Side-chain preferences of a minibinder against a Bacteroidota nucleotidyltransferase domain-containing protein

A surface that mixes exposed aromatic rings, charges of both signs and open backbone groups poses a difficult chemical problem: a binder must cover the nonpolar parts without leaving polar groups stripped of water and unpaired. The site considered here, on a nucleotidyltransferase domain-containing protein from Bacteroidota, is such a surface, and its partner is a helical minibinder of 65 residues. All structures and outcomes are computer predictions from a modelled interface, not measurements.

Target sequence: MNNIISSNIEKIRLFFEMHKIERAFIFGSAVTGEFNEESDLDFLVRFQPDLDPLEKGELWWNLHDKLRDFFNREIDIVTENSLKNPYFIEELNETKELIYEKQD

Starting binder sequence: SRAALKAKLERYLLNAFDADQQDLVREAVDRFVAGNDEVTDDVVRRGIKEAWVIVVREDRARKAQ

Folding the sequences together gives this model.
């Protein structure tokens, strides 16, 4: 696990819990590439089911803002349901690292 | 530029909505960038918020048919 994640893991997990995330992974350059001060952080997330879609928008937006402010860099938050390219999904599944999963 | 604004809004919104809603995302973004071309935090935040509401409303209308 990249040190930017492991050193901040408790705060990151709190952000996800407060925004109704069921599970989250890191992927991209933080896992597979050269990672530096200019690199984006890429999170793959699943929100809890049955959220009102407008509430989900507020949570997504606020989570993005909180992570961007905390890490001082561009943040991508990709939802599991947005994925449709099977070759990208296969590569993602081979390299992603689980960082948060809601208990029960 | 409109192209740069469109790319940034689509990067966020296509990642946030289900795959079967992405046509609605592209339409909402195209509508927003027709009237906006600056890539500032304020414009991007407003674009995300406005496009989100449009996509939700249009998806609901489509599913109610």
């Amino acid at each position: 696990m990249n040190n930017i994640i492991s050193s901040n893991i408790e705060k990151i997990r709190l952000f996800f819990e407060m925004h109704k995330i069921e599970r989250a992974f890191i992927f991209g350059s933080a896992v597979t590439g050269e990672f530096n001060e200019e690199s984006d952080l890429d999170f793959l997330v699943r929100f809890q089911p049955d959220l009102d879609p407008l509430e989900k928008g507020e949570l997504w937006w606020n989570l993005h803002d909180k992570l961007r402010d905390f890490f001082n860099r561009e943040i991508d938050i990709v939802t599991e349901n947005s994925l449709k390219n099977p070759y990208f999904i296969e590569e993602l599944n081979e390299t992603k690292e689980l960082i948060y999963e809601k208990q029960d | 530029s409109r192209a740069a604004l469109k790319a940034k809004l689509e990067r966020y919104l296509l990642n946030a909505f289900d795959a079967d809603q992405q046509d609605l995302v592209r339409e909402a973004v195209d509508r927003f960038v027709a009237g906006n071309d600056e890539v500032t935090d304020d414009v991007v935040r407003r674009g995300i918020k406005e496009a989100w509401v449009i996509v939700v409303r249009e998806d609901r209308a489509r599913k109610a048919q």

In the starting model, binder helix 1 meets the target's helical residues W60 and H64 and its strand from D76 to T79. The following loop and helix 2 face target N81 to K84, while helix 3 runs along the target from D52 to R68. Each candidate is made from, and compared with, the working design, meaning the best-ranked sequence up to that point.

The first candidate, Q22D in helix 2, ranks better than the starting design. The glutamine's hydrogen bond to target K84 gives way to a salt bridge, and binder A19 gains contact with target S82. A full negative charge probably complements the lysine better than a neutral amide does. Q22D enters the working design.

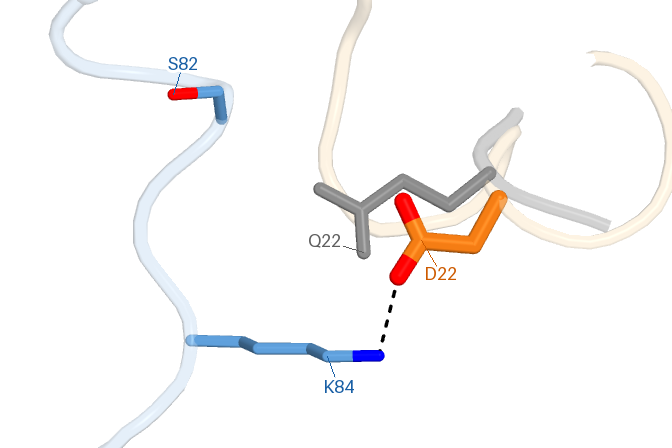
Q22D beside target S82 and K84, with the old side chain in gray, the new one in orange and target residues in blue. Throughout, dashed lines are the polar contacts of just the one model drawn; a bond that most other predictions lack is treated as absent in the text.

W52M, in helix 3, scores far below the working design and is dropped. The tryptophan lies against target G57 and W60 and hydrogen bonds to the backbone of P53, whereas the methionine variant cannot be placed reliably on the target. A flexible thioether offers neither a broad ring nor a hydrogen-bond donor, which may account for the loss.

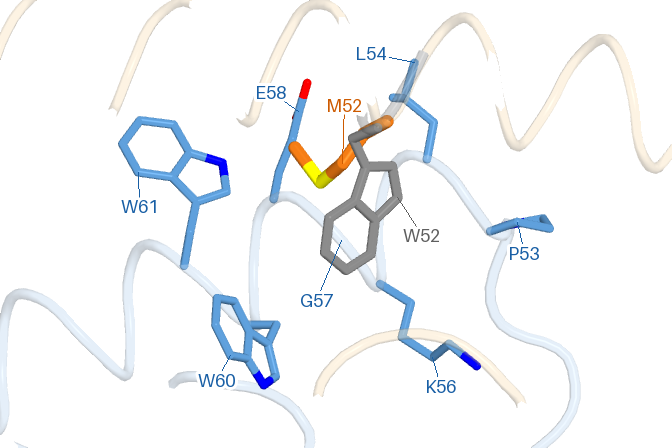
W52M among target residues including P53, G57, W60 and W61.

With K49S, also in helix 3, predicted binding is essentially unchanged. Neither lysine nor serine keeps a consistent contact with the target at this stage, so shortening the side chain appears to cost little. K49 stays.

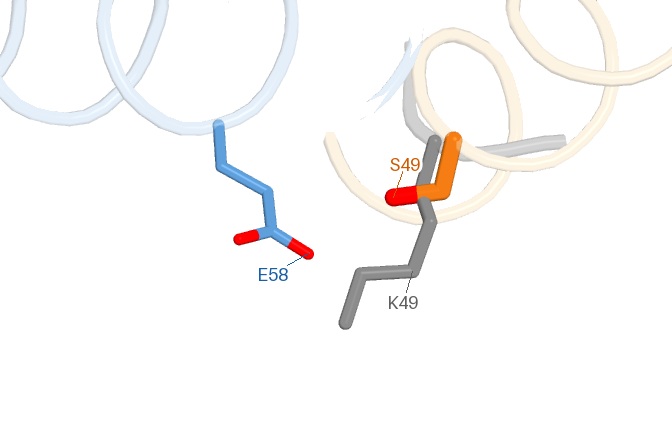
K49S shown with target E58.

R45M, one turn earlier, is predicted to be harmless but is not adopted. The arginine rests on target W61 and pairs with D65, yet also sits near the positive R68. Methionine keeps the W61 contact and gives up both the attraction and the repulsion, which may roughly cancel.

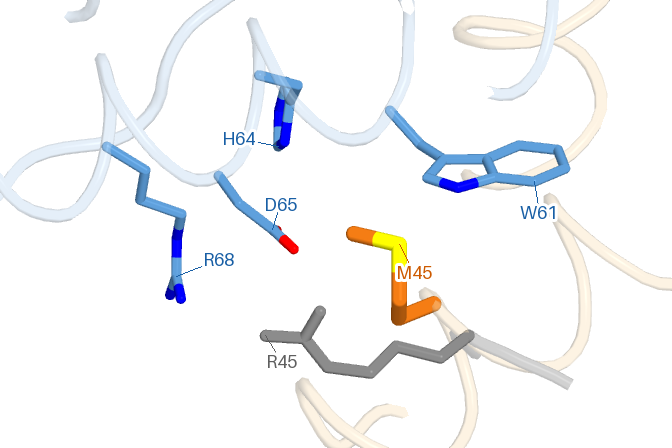
R45M with target W61, H64, D65 and R68.

A16Y, in helix 1, ranks far worse and is discarded. Alanine sits against target W60; tyrosine also reaches K56 and G57 and adds hydrogen bonds, but binder A19 loses its backbone bond to target N81 and its contact with S82. The large ring may disturb a close fit, and its extra contacts do not make a better interface.

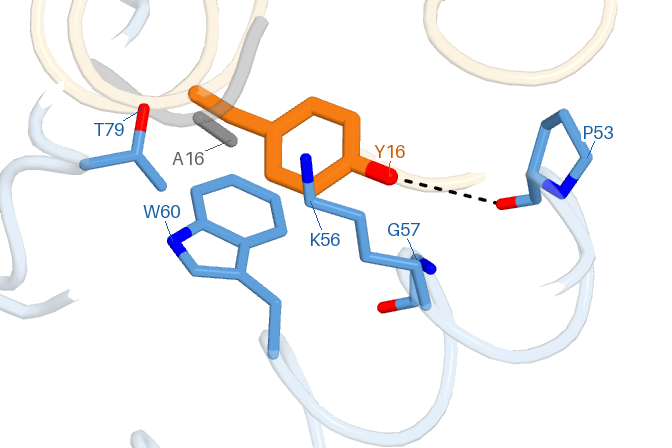
A16Y with target K56, G57, W60 and T79.

Predicted binding is improved by D18T, in the loop after helix 1. Both residues lie against target N81, so the local contacts do not explain the gain. Elsewhere, binder K8 pairs with target E74 and binder I48 reaches target W60, while some contacts of binder A19 disappear. A small shift in seating is one possible cause. D18T joins Q22D in the working design.

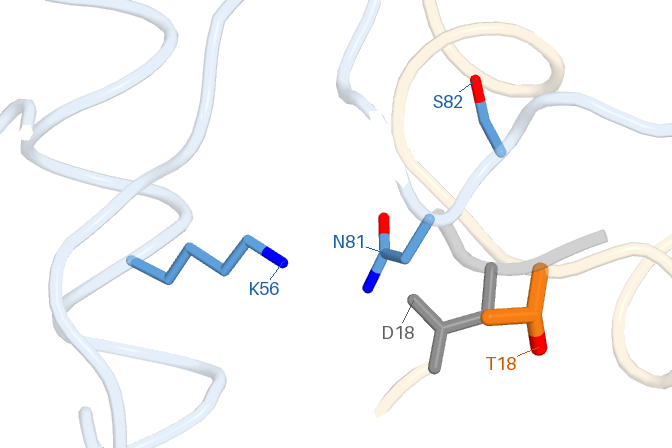
D18T near target K56, N81 and S82.

The neighbouring loop mutation F17L scores level with the working design and is set aside. Phenylalanine only grazes target N81 and S82, and leucine is similarly peripheral. Nearby binder residues gain hydrogen bonds to target T79 and N81 without net benefit, so either hydrophobic side chain seems adequate.

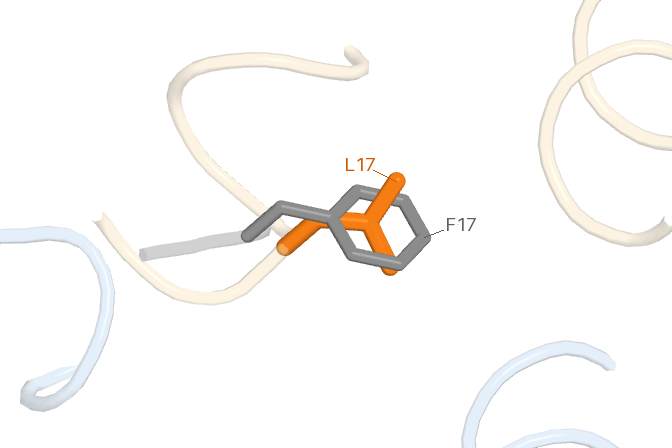
A close view of the binder mutation F17L.

The A16D candidate is predicted to bind much more weakly, and alanine is retained. Where the methyl group had rested on target W60, no dependable arrangement of the complex now emerges. Burying a carboxylate against the ring is likely to be costly, and together with A16Y this suggests a need for something both small and nonpolar.

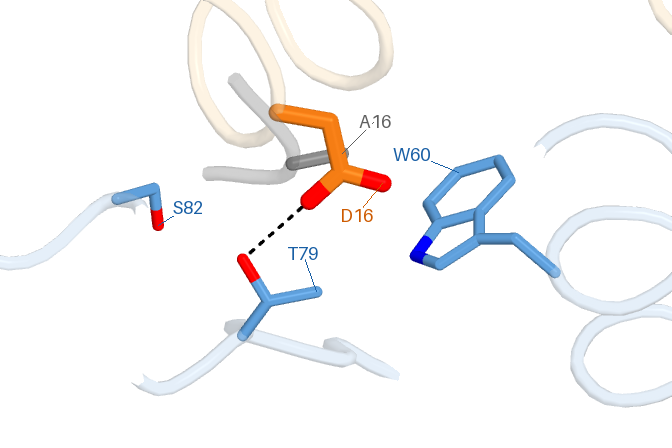
A16D with target W60, T79 and S82.

R11Y/Y12K, in helix 1, leaves predicted binding about the same and is not carried forward. Binder position 11 trades salt bridges with target D40 and D76 for simple contact with D76. At position 12, tyrosine had covered target W60 and H64 and hydrogen bonded to E74; lysine instead forms salt bridges with E74 and D76 and hydrogen bonds to H64 and the I75 backbone. The acidic patch thus still receives a positive charge.

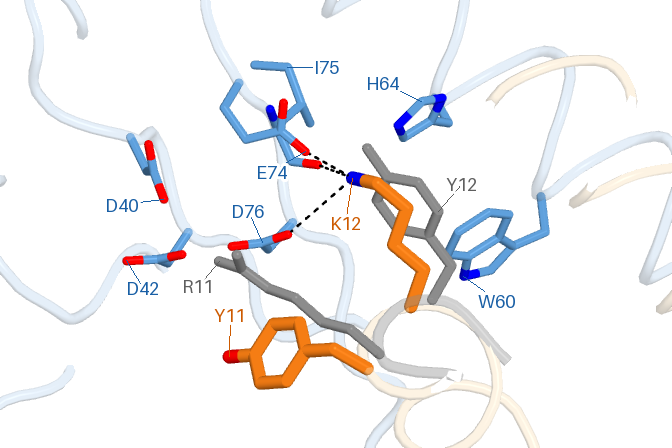
R11Y/Y12K with target D40, W60, H64, E74 and D76.

R11Y alone scores far below the working design, which keeps its arginine. Tyrosine touches and hydrogen bonds to target D76, but the salt bridges to D40 and D76 are gone, as is that between binder K8 and target E74. Comparison with the previous candidate indicates that Y12K compensates for R11Y, plausibly by replacing the missing charge.

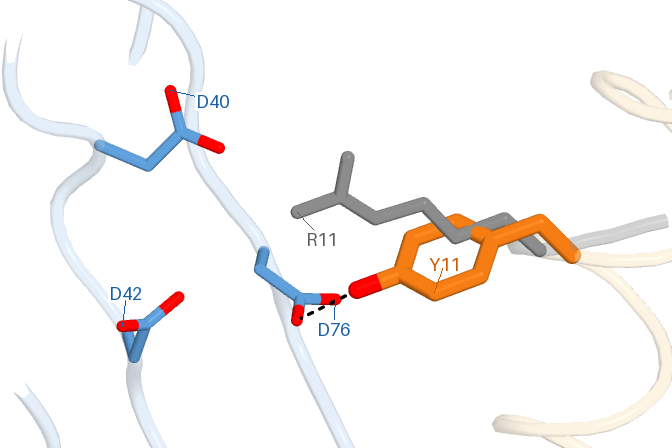
R11Y facing target D40, D42 and D76.

L14D, in the same helix, is predicted to be very harmful and is rejected. Both side chains merely brush target S82 and K84, so direct contacts explain little. Binder K8 and Y12 lose their interactions with target E74, however, and aspartate, a poor helix former, may unsettle helix 1 or its packing within the binder.

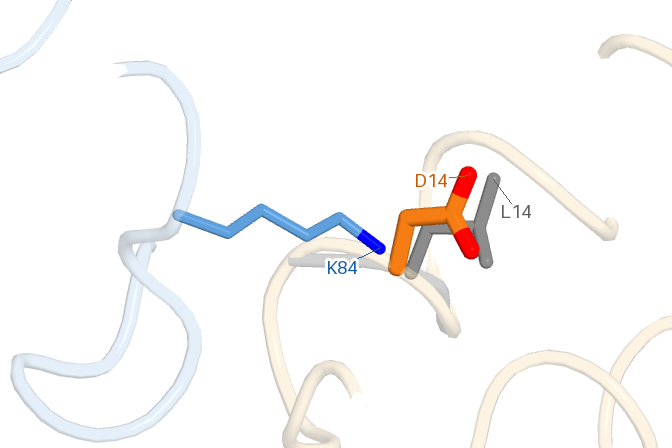
L14D shown with target K84.

The double mutation D22S/W52S ranks far worse and goes no further. It removes the charge that pairs with target K84 and the ring that spans target K56, G57, W60 and W61, leaving the binding mode uncertain. The W52M result makes the lost ring a likely contributor, although the two effects are not separated here.

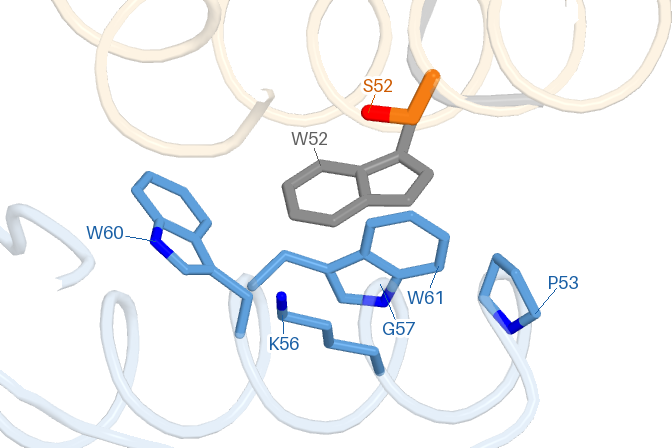
W52S laid onto the earlier design's pose, with target P53, K56, G57, W60 and W61.

I48F/W52Y, in helix 3, ranks on a par with the working design, which stays as it is. Phenylalanine covers target W60 and W61 as isoleucine did. Tyrosine has a narrower footprint than tryptophan but still lies on target G57 and hydrogen bonds to the backbone of P53 and G57. An aromatic hydrogen-bond donor therefore seems acceptable at position 52, at least alongside F48.

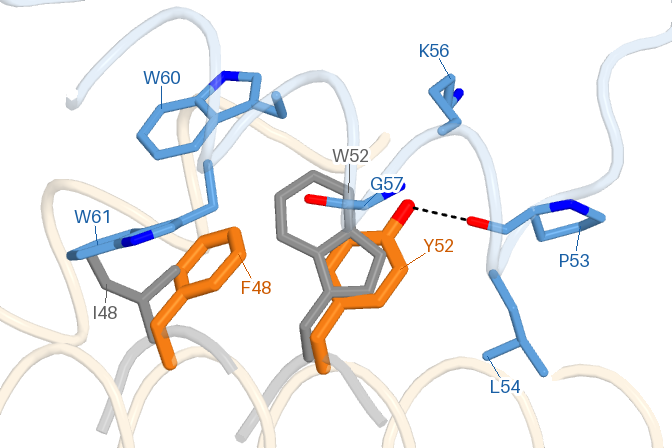
I48F/W52Y with target P53, G57, W60 and W61.

Predicted binding is sharply reduced by Y12N/F17Y, and neither mutation is kept. Asparagine still touches target W60 but lacks the tyrosine's contact with H64 and hydrogen bond to E74, while position 17 remains at the margin of the interface. Shorter reach at position 12, added polarity at position 17, or both could be responsible.

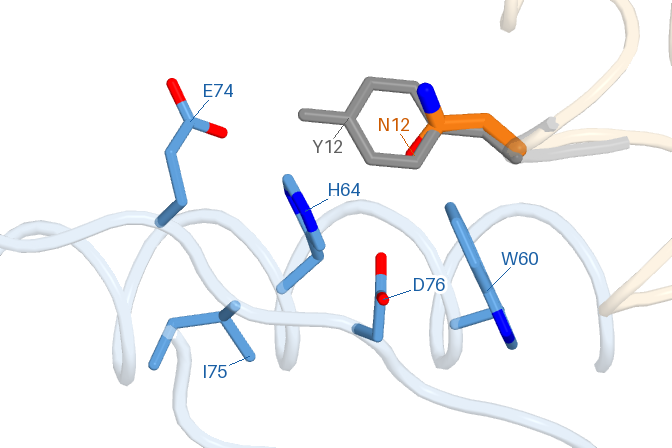
Y12N with target W60, H64, E74, I75 and D76.

F17Q scores far below the working design and is abandoned. Like phenylalanine, glutamine hardly meets the target around N81 and S82, and the small contact changes in the loop offer no clear explanation. Since leucine is tolerated, the position may need a hydrophobic side chain to support the binder's own structure.

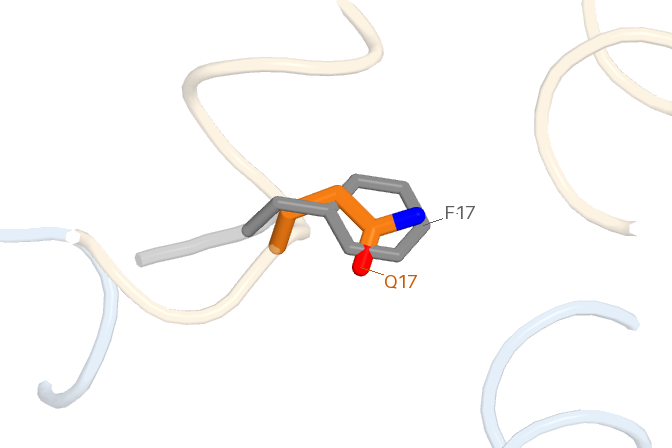
A close view of the binder mutation F17Q.

With I48Y/W52S, the binder is predicted to bind far more weakly, and the pair is left out. The original residues both contact target W60 and W61, whereas the variant yields no trustworthy placement. I48Y is not tested alone, but the result matches the other candidates that lack a ring at position 52.

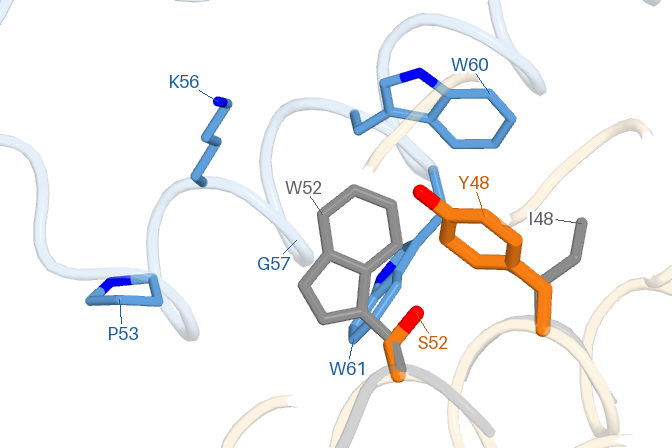
I48Y/W52S laid onto the earlier design's pose, with target P53, K56, G57, W60 and W61.

F17L/I48F scores above the working design, and both mutations are adopted. L17 stays peripheral, and F48 takes over the isoleucine's contacts with target W60 and W61. Binder Y12 gains contact with target W61 and a hydrogen bond to H64, while binder R45 parts from target D65 and R68. Because F17L alone is neutral, the gain appears to depend on F48, perhaps through better packing among the aromatic rings. Whether I48F would help without L17 remains untested.

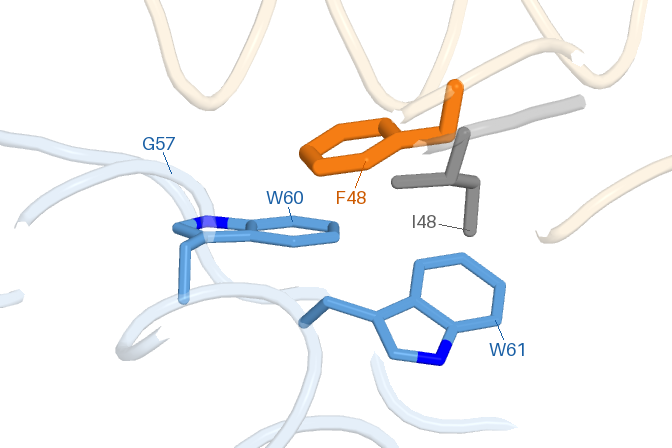
I48F with target G57, W60 and W61.

The best design overall is therefore F17L/D18T/Q22D/I48F. It ranks far better than the starting design, and its interface is predicted with confidence.

Final binder sequence: SRAALKAKLERYLLNALTADQDDLVREAVDRFVAGNDEVTDDVVRRGFKEAWVIVVREDRARKAQ

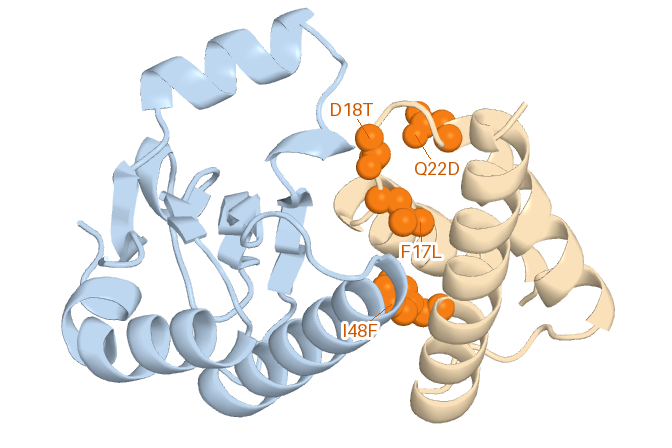
The whole final complex, with the target in pale blue, the binder in pale orange and side chains that differ from the start as orange spheres.

The predictions favor a binder that covers the target's G57, W60 and W61 with closely fitted, largely nonpolar side chains. Binder position 52 appears to need an aromatic ring able to donate a hydrogen bond to the target's P53 backbone: tryptophan, or tyrosine in the company of F48. Phenylalanine at 48, tyrosine at 12 and a small alanine at 16 complete this centre. Beside it, binder N15 and A19 make backbone hydrogen bonds to target T79 and N81, and threonine is preferred to aspartate at 18.

At the edges, the predictions favor complementary charge, with aspartate at binder position 22 for target K84 and arginine at 11 for the acidic patch around target D76, where lysine at 12 can apparently stand in. Positions 45 and 49 tolerate the substitutions tried, although both touch the target in the final model. The changes to avoid are loss of the ring at 52, bulk or charge at 16, uncompensated removal of the positive charge at 11, and polar replacements at 14 and 17, where hydrophobic side chains are favored even though they scarcely reach the target.